Biochemist: What surface does this minibinder cover on its target, the Bacteroidota ribosomal silencing factor RsfS?

Target: MKKKSAKSETEILVAEIVKGLEEKKGKNIVSLDLRGISNSVADFYVVCGGDSNTHVNALSGSVEVEVQKALDDKPWHIEGTSNGEWVLMDYVNVVVHIFQREQREHYNIEGLWADAVVKEYDEVA

Starting binder: MRETIEELQRLVDEYDLPSTLRNRAESLLEMARGVIEEEGEDSEPLKILLYEMMRIVIFVIKYLNQ

Predicted complex (target, then binder):
Amino acid sequence: MKKKSAKSETEILVAEIVKGLEEKKGKNIVSLDLRGISNSVADFYVVCGGDSNTHVNALSGSVEVEVQKALDDKPWHIEGTSNGEWVLMDYVNVVVHIFQREQREHYNIEGLWADAVVKEYDEVA
Amino acid sequence: MRETIEELQRLVDEYDLPSTLRNRAESLLEMARGVIEEEGEDSEPLKILLYEMMRIVIFVIKYLNQ
Repeated sequence: MKKKSAKSETEILVAEIVKGLEEKKGKNIVSLDLRGISNSVADFYVVCGGDSNTHVNALSGSVEVEVQKALDDKPWHIEGTSNGEWVLMDYVNVVVHIFQREQREHYNIEGLWADAVVKEYDEVA
Repeated sequence: MRETIEELQRLVDEYDLPSTLRNRAESLLEMARGVIEEEGEDSEPLKILLYEMMRIVIFVIKYLNQ
């Protein structure tokens, strides 16, 4: 039972976000599980790379479509779609960051949650 | 906005934050100052960094009220 607990609502949300990212061929998709860390501001962060501003915006749009379709859920806030270099999508308990590669390496936002449990998603799909 | 960053810095300095949360807030503020230097005060990276910082502030307000 404890080893294979049922998926929580936020785990389901992460899965649909990742599905949206995979649908548009998101690169280096990772989730950062913060639920074991005291004083965390979210349950998960999801980070993904894109090749261009058009690709980053397509990834963001795909996430919105998949989450709306599967869960009838909308982001509380989206920032960064004008330039398409770095997009934040706030789903309250899950925050999504989509970067072009240069920005991802430069800001290294993932390092801020180094204590998180990291899951890497396959790029095959 | 350098003024907004300085106000957020004062809030972080005034509150007795848990160390992990303080370290994240300080890192975000440091990044935000770097973005201003590199790209100016009207940039999307700055807005994103400030948004993440505001999520911390909201959490701190709720934490202190518990």

Structural biologist: A face of strands bearing W86, L88, D90 and H97, plus nearby loops and the helical residues Y107 and L112. The binder meets it mainly with helices 2 and 3. All structures and outcomes here are computed, not measured.

Biochemist: In the first round, would you expect the binder substitution F59Q to destabilise the complex?

Structural biologist: No, it is predicted to stabilise it. On helix 3, phenylalanine lies against target N39 and V41. Glutamine touches N39 and S40 and hydrogen-bonds to the S38 backbone, so an amide probably suits this polar loop. We keep it.

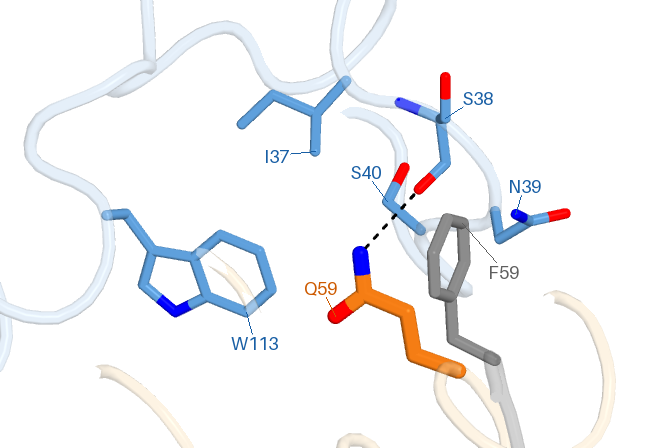
F59Q near target S38, N39 and S40, with the old binder overlaid on the new pose: old side chain gray, new orange, target residues blue. These views use one predicted model apiece and draw its polar contacts as dashes; the discussion ignores those that don't recur across predictions.

Biochemist: Would L28I be a step backward?

Structural biologist: No, a predicted step forward, and it stays. Both side chains rest on target L112 from helix 2. Elsewhere, binder T20 now reaches target D115 and binder Q59 reaches target W113, so the different branching may subtly reseat the helices.

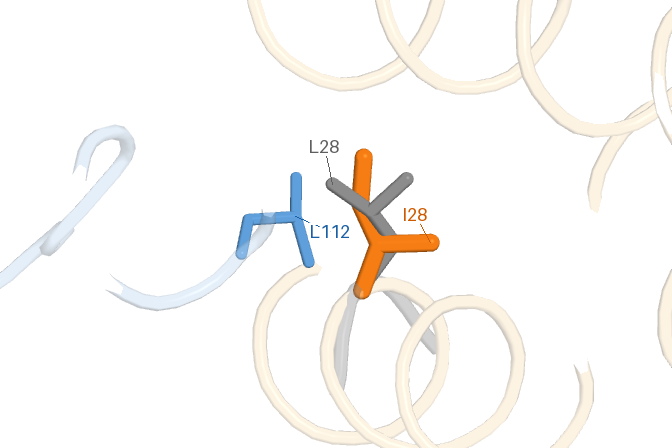
L28I beside target L112.

Biochemist: True or false: the E44Y variant and the best design so far bind about equally in the model.

Structural biologist: False; the variant is predicted to bind worse. Early in helix 3, glutamate hydrogen-bonds to target S82 and N83, whereas tyrosine merely touches N83. Those bonds apparently outweigh any repulsion from target E79.

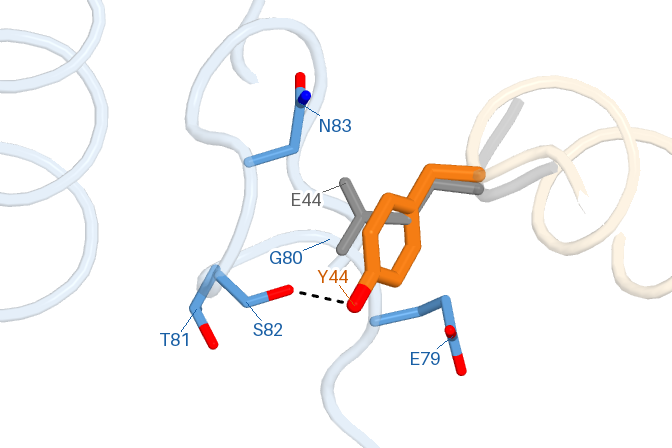
E44Y by the target loop from G80 to N83.

Biochemist: Do T20H and R55E together leave predicted binding better or worse?

Structural biologist: Far worse, with no reliable placement of the binder. Its T20 normally touches target D115, while its R55 forms a salt bridge with target D90. Glutamate might repel D90, but either substitution could be responsible.

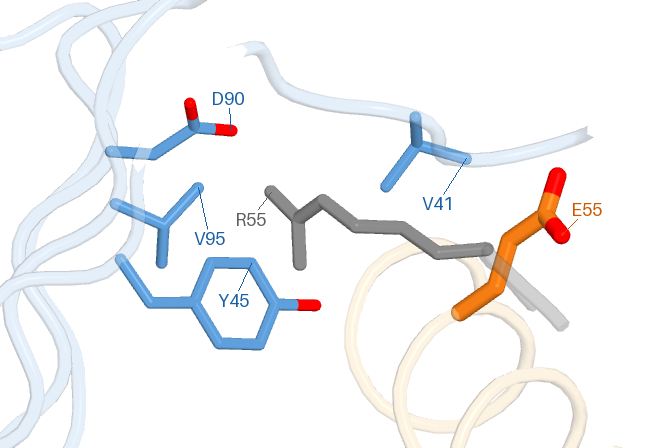
R55E near target V41, D90 and V95.

Biochemist: Would E52R be expected to raise or lower binding?

Structural biologist: Lower it sharply; the model finds no convincing arrangement. From the middle of helix 3, glutamate hydrogen-bonds to target Y45 and H97. Arginine is longer, oppositely charged and a donor rather than an acceptor, so probably cannot replace it.

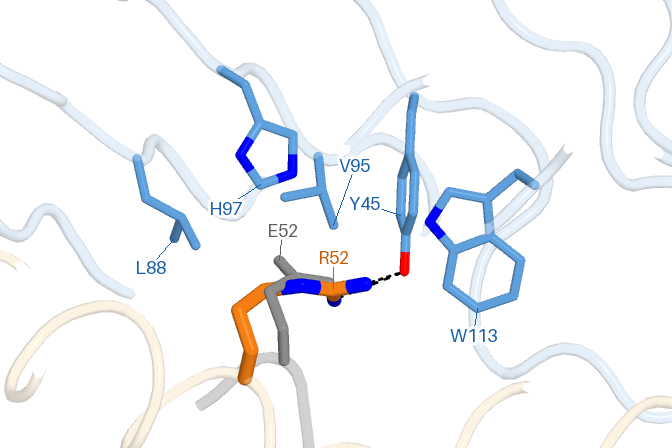
E52R near target Y45, L88 and H97.

Biochemist: Would you expect D16G with R24M to destabilise the complex?

Structural biologist: Yes, it is likely destabilised. Binder loop position 16 makes no lasting contact either way. On helix 2, R24 hydrogen-bonds to the target's L112 backbone and pairs with D115; methionine only leans on V41 and W113. Losing those polar links may be the cost, though the glycine could also matter.

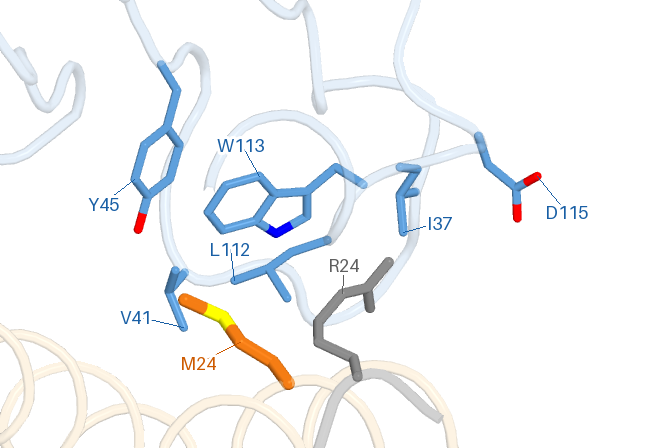
R24M near target V41, L112, W113 and D115.

Biochemist: Would E52I plus Q59T be a setback?

Structural biologist: Yes, predicted binding worsens greatly. Isoleucine touches target W86, L88 and H97 but cannot hydrogen-bond to Y45 or H97. Threonine retains only the N39 contact, losing the bond to target S38. Either loss could hurt.

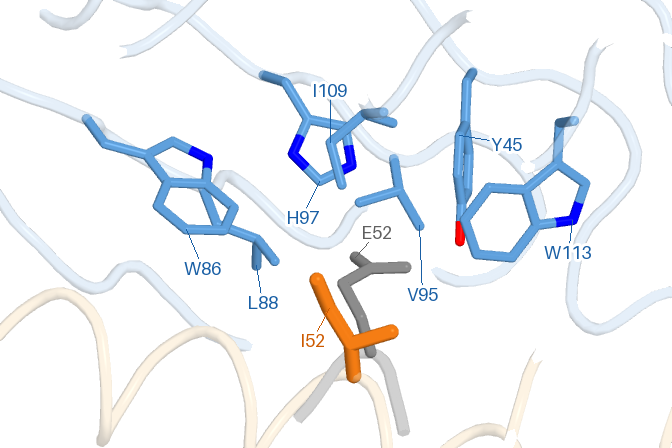
E52I among target Y45, W86, L88 and H97.

Biochemist: Claim: the R55M variant and the best design so far have about equal predicted binding.

Structural biologist: True, so arginine stays. Methionine preserves the contacts with target V41 and V95 but gives up the D90 salt bridge. A long nonpolar chain seems sufficient here.

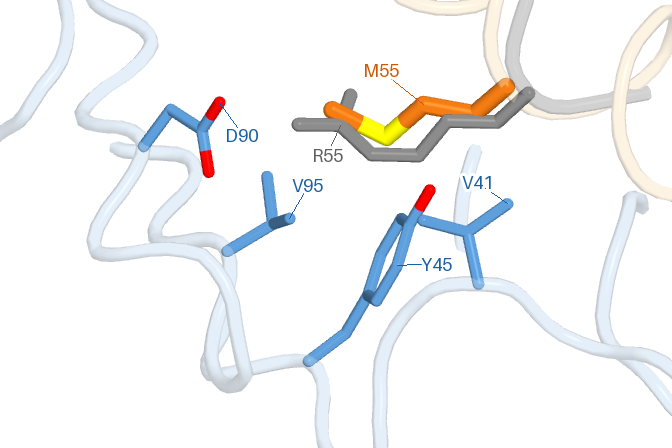
R55M near target V41, D90 and V95.

Biochemist: Tell me whether Q59V comes out better or worse.

Structural biologist: Far worse, by prediction. Valine touches target N39 and V41, without glutamine's S38 bond or its contacts with S40 and W113. Like threonine, it is short and branched, and probably lacks the reach.

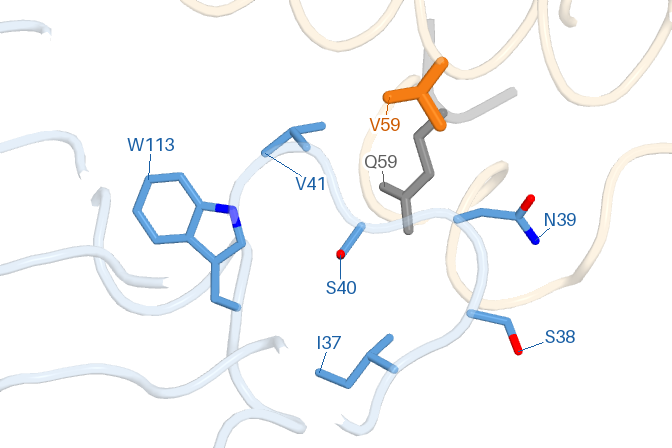
Q59V by target S38, N39, V41 and W113.

Biochemist: Should K62E raise or lower predicted binding?

Structural biologist: Lower it. Late in helix 3, lysine and glutamate both touch target N39, so contacts offer no explanation. Added negative charge may be unwelcome against this acidic target.

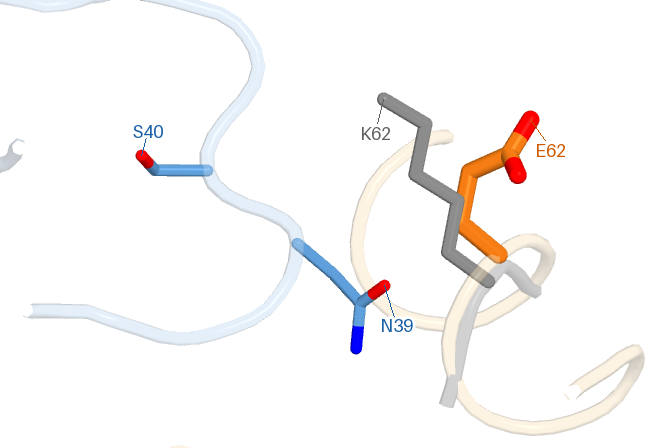
K62E beside target N39 and S40.

Biochemist: Would you expect L49A with R55K to destabilise the complex?

Structural biologist: No, it is likely stabilised, and both carry forward. On helix 3, leucine rests on target W86 and Y107, whereas alanine just grazes W86. Lysine keeps arginine's V41 contact and D90 salt bridge, but loses V95. Binder E38 also regains a hydrogen bond to target H106. Smaller side chains may let the binder settle, though neither can take the credit alone.

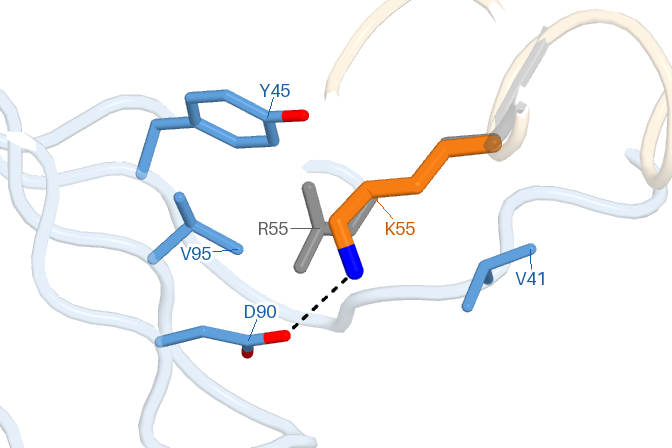
R55K near target V41, D90 and V95.

Biochemist: Would Y63Q be a step backward?

Structural biologist: Yes, predicted binding falls steeply, and the binder's placement becomes uncertain. This tyrosine, late in helix 3, only brushes target N39, so its contacts don't account for the drop.

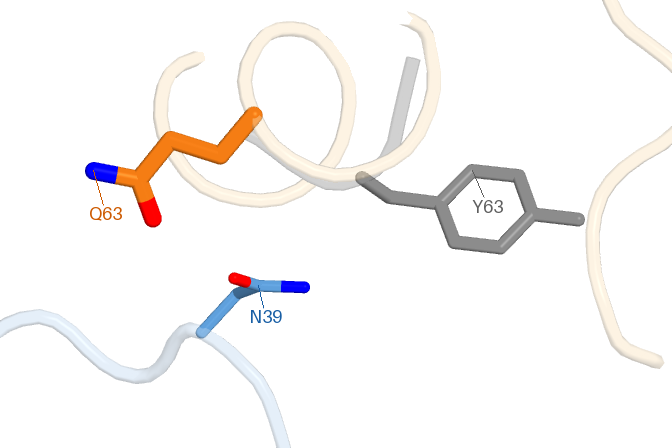
Y63Q near target N39, with the variant overlaid on the earlier design's pose.

Biochemist: True or false: Q66M leaves modelled binding about equal to the best design so far.

Structural biologist: False; the variant is predicted to bind far worse. The binder's terminal glutamine skims target N39, and methionine has no persistent partner. So small a contact change leaves the result unexplained.

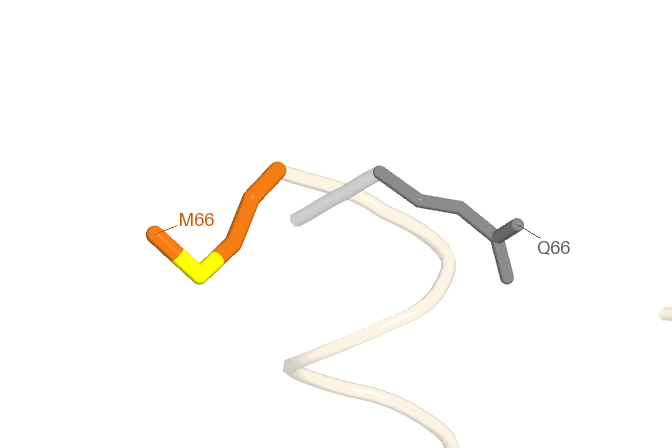
Q66M, with the old binder overlaid on the new pose and no target residue close enough to draw.

Biochemist: Do T20N and I48N together make predicted binding better or worse?

Structural biologist: Far worse, with no dependable model of the complex. Binder T20 normally touches target D115, and I48, on helix 3, sits against target E79, W86 and L88. An amide probably suits that largely hydrophobic patch poorly, but T20N may contribute.

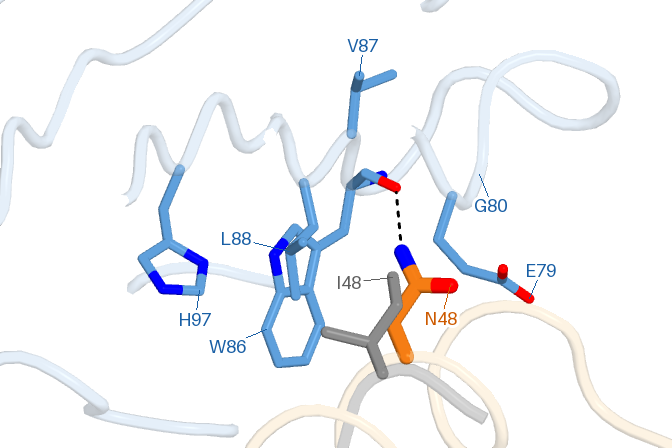
I48N near target E79, W86 and L88.

Biochemist: Would R24M alone be expected to raise or lower binding?

Structural biologist: Lower it greatly; the binder has no trustworthy position. Methionine can supply neither arginine's bond to the target's L112 backbone nor its D115 salt bridge. On this design, it does harm without D16G, suggesting those links matter.

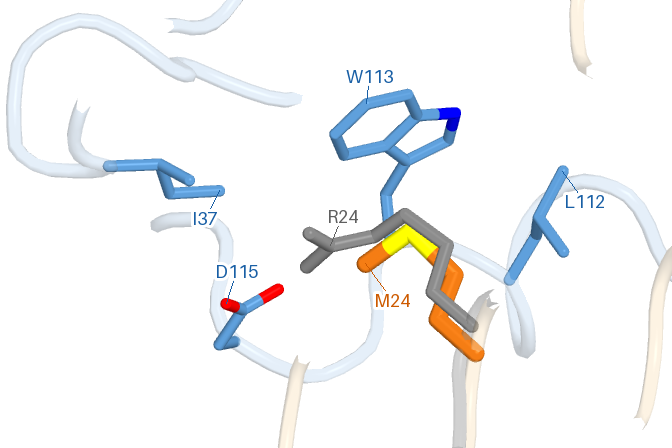
R24M near target L112, W113 and D115, with the variant overlaid on the earlier design's pose.

Biochemist: Would you expect Y63N to destabilise the complex?

Structural biologist: Yes, the prediction is far worse, without a credible docking arrangement. Tyrosine's faint contact with target N39 explains little. Since both amides fare badly, the ring may support the binder's own structure.

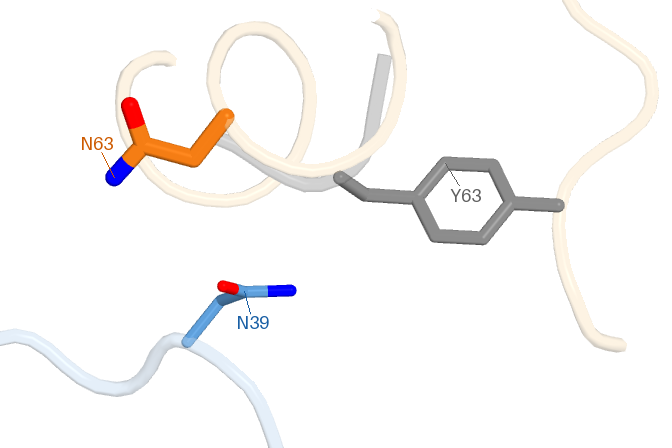
Y63N near target N39, with the variant overlaid on the earlier design's pose.

Biochemist: Which design is best overall?

Structural biologist: The one carrying F59Q, L28I, L49A and R55K. Its modelled interface is confident, and it is predicted to bind far better than the start.

Final binder: MRETIEELQRLVDEYDLPSTLRNRAESILEMARGVIEEEGEDSEPLKIALYEMMKIVIQVIKYLNQ

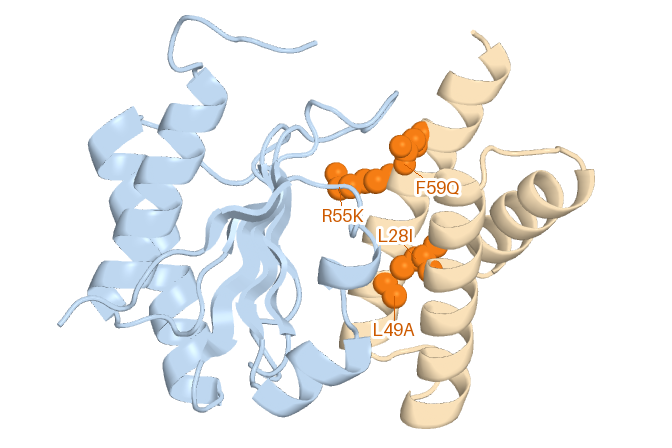
The final complex, target pale blue and binder pale orange, with side chains that differ from the start as orange spheres.

Biochemist: What does this target want from a binder?

Structural biologist: The predictions favor polar anchors around hydrophobic packing. On the binder, that means glutamate at 52 for target Y45 and H97, glutamate at 44 for S82 and N83, arginine at 24 for the L112 backbone and D115, and glutamine at 59 for the S38 backbone. Binder I28 covers target L112, and I48 covers W86 and L88. Binder Y51, never varied, hydrogen-bonds to target D90. Position 55 accepts arginine or methionine, with lysine favored in combination with alanine at 49.

They argue against removing those anchors, placing a short branched residue at 59 or putting glutamate at 62. Glutamate at 55 and asparagine at 48 are suspect, though seen only in paired substitutions. They also favor retaining Y63 and Q66, however little these touch the target.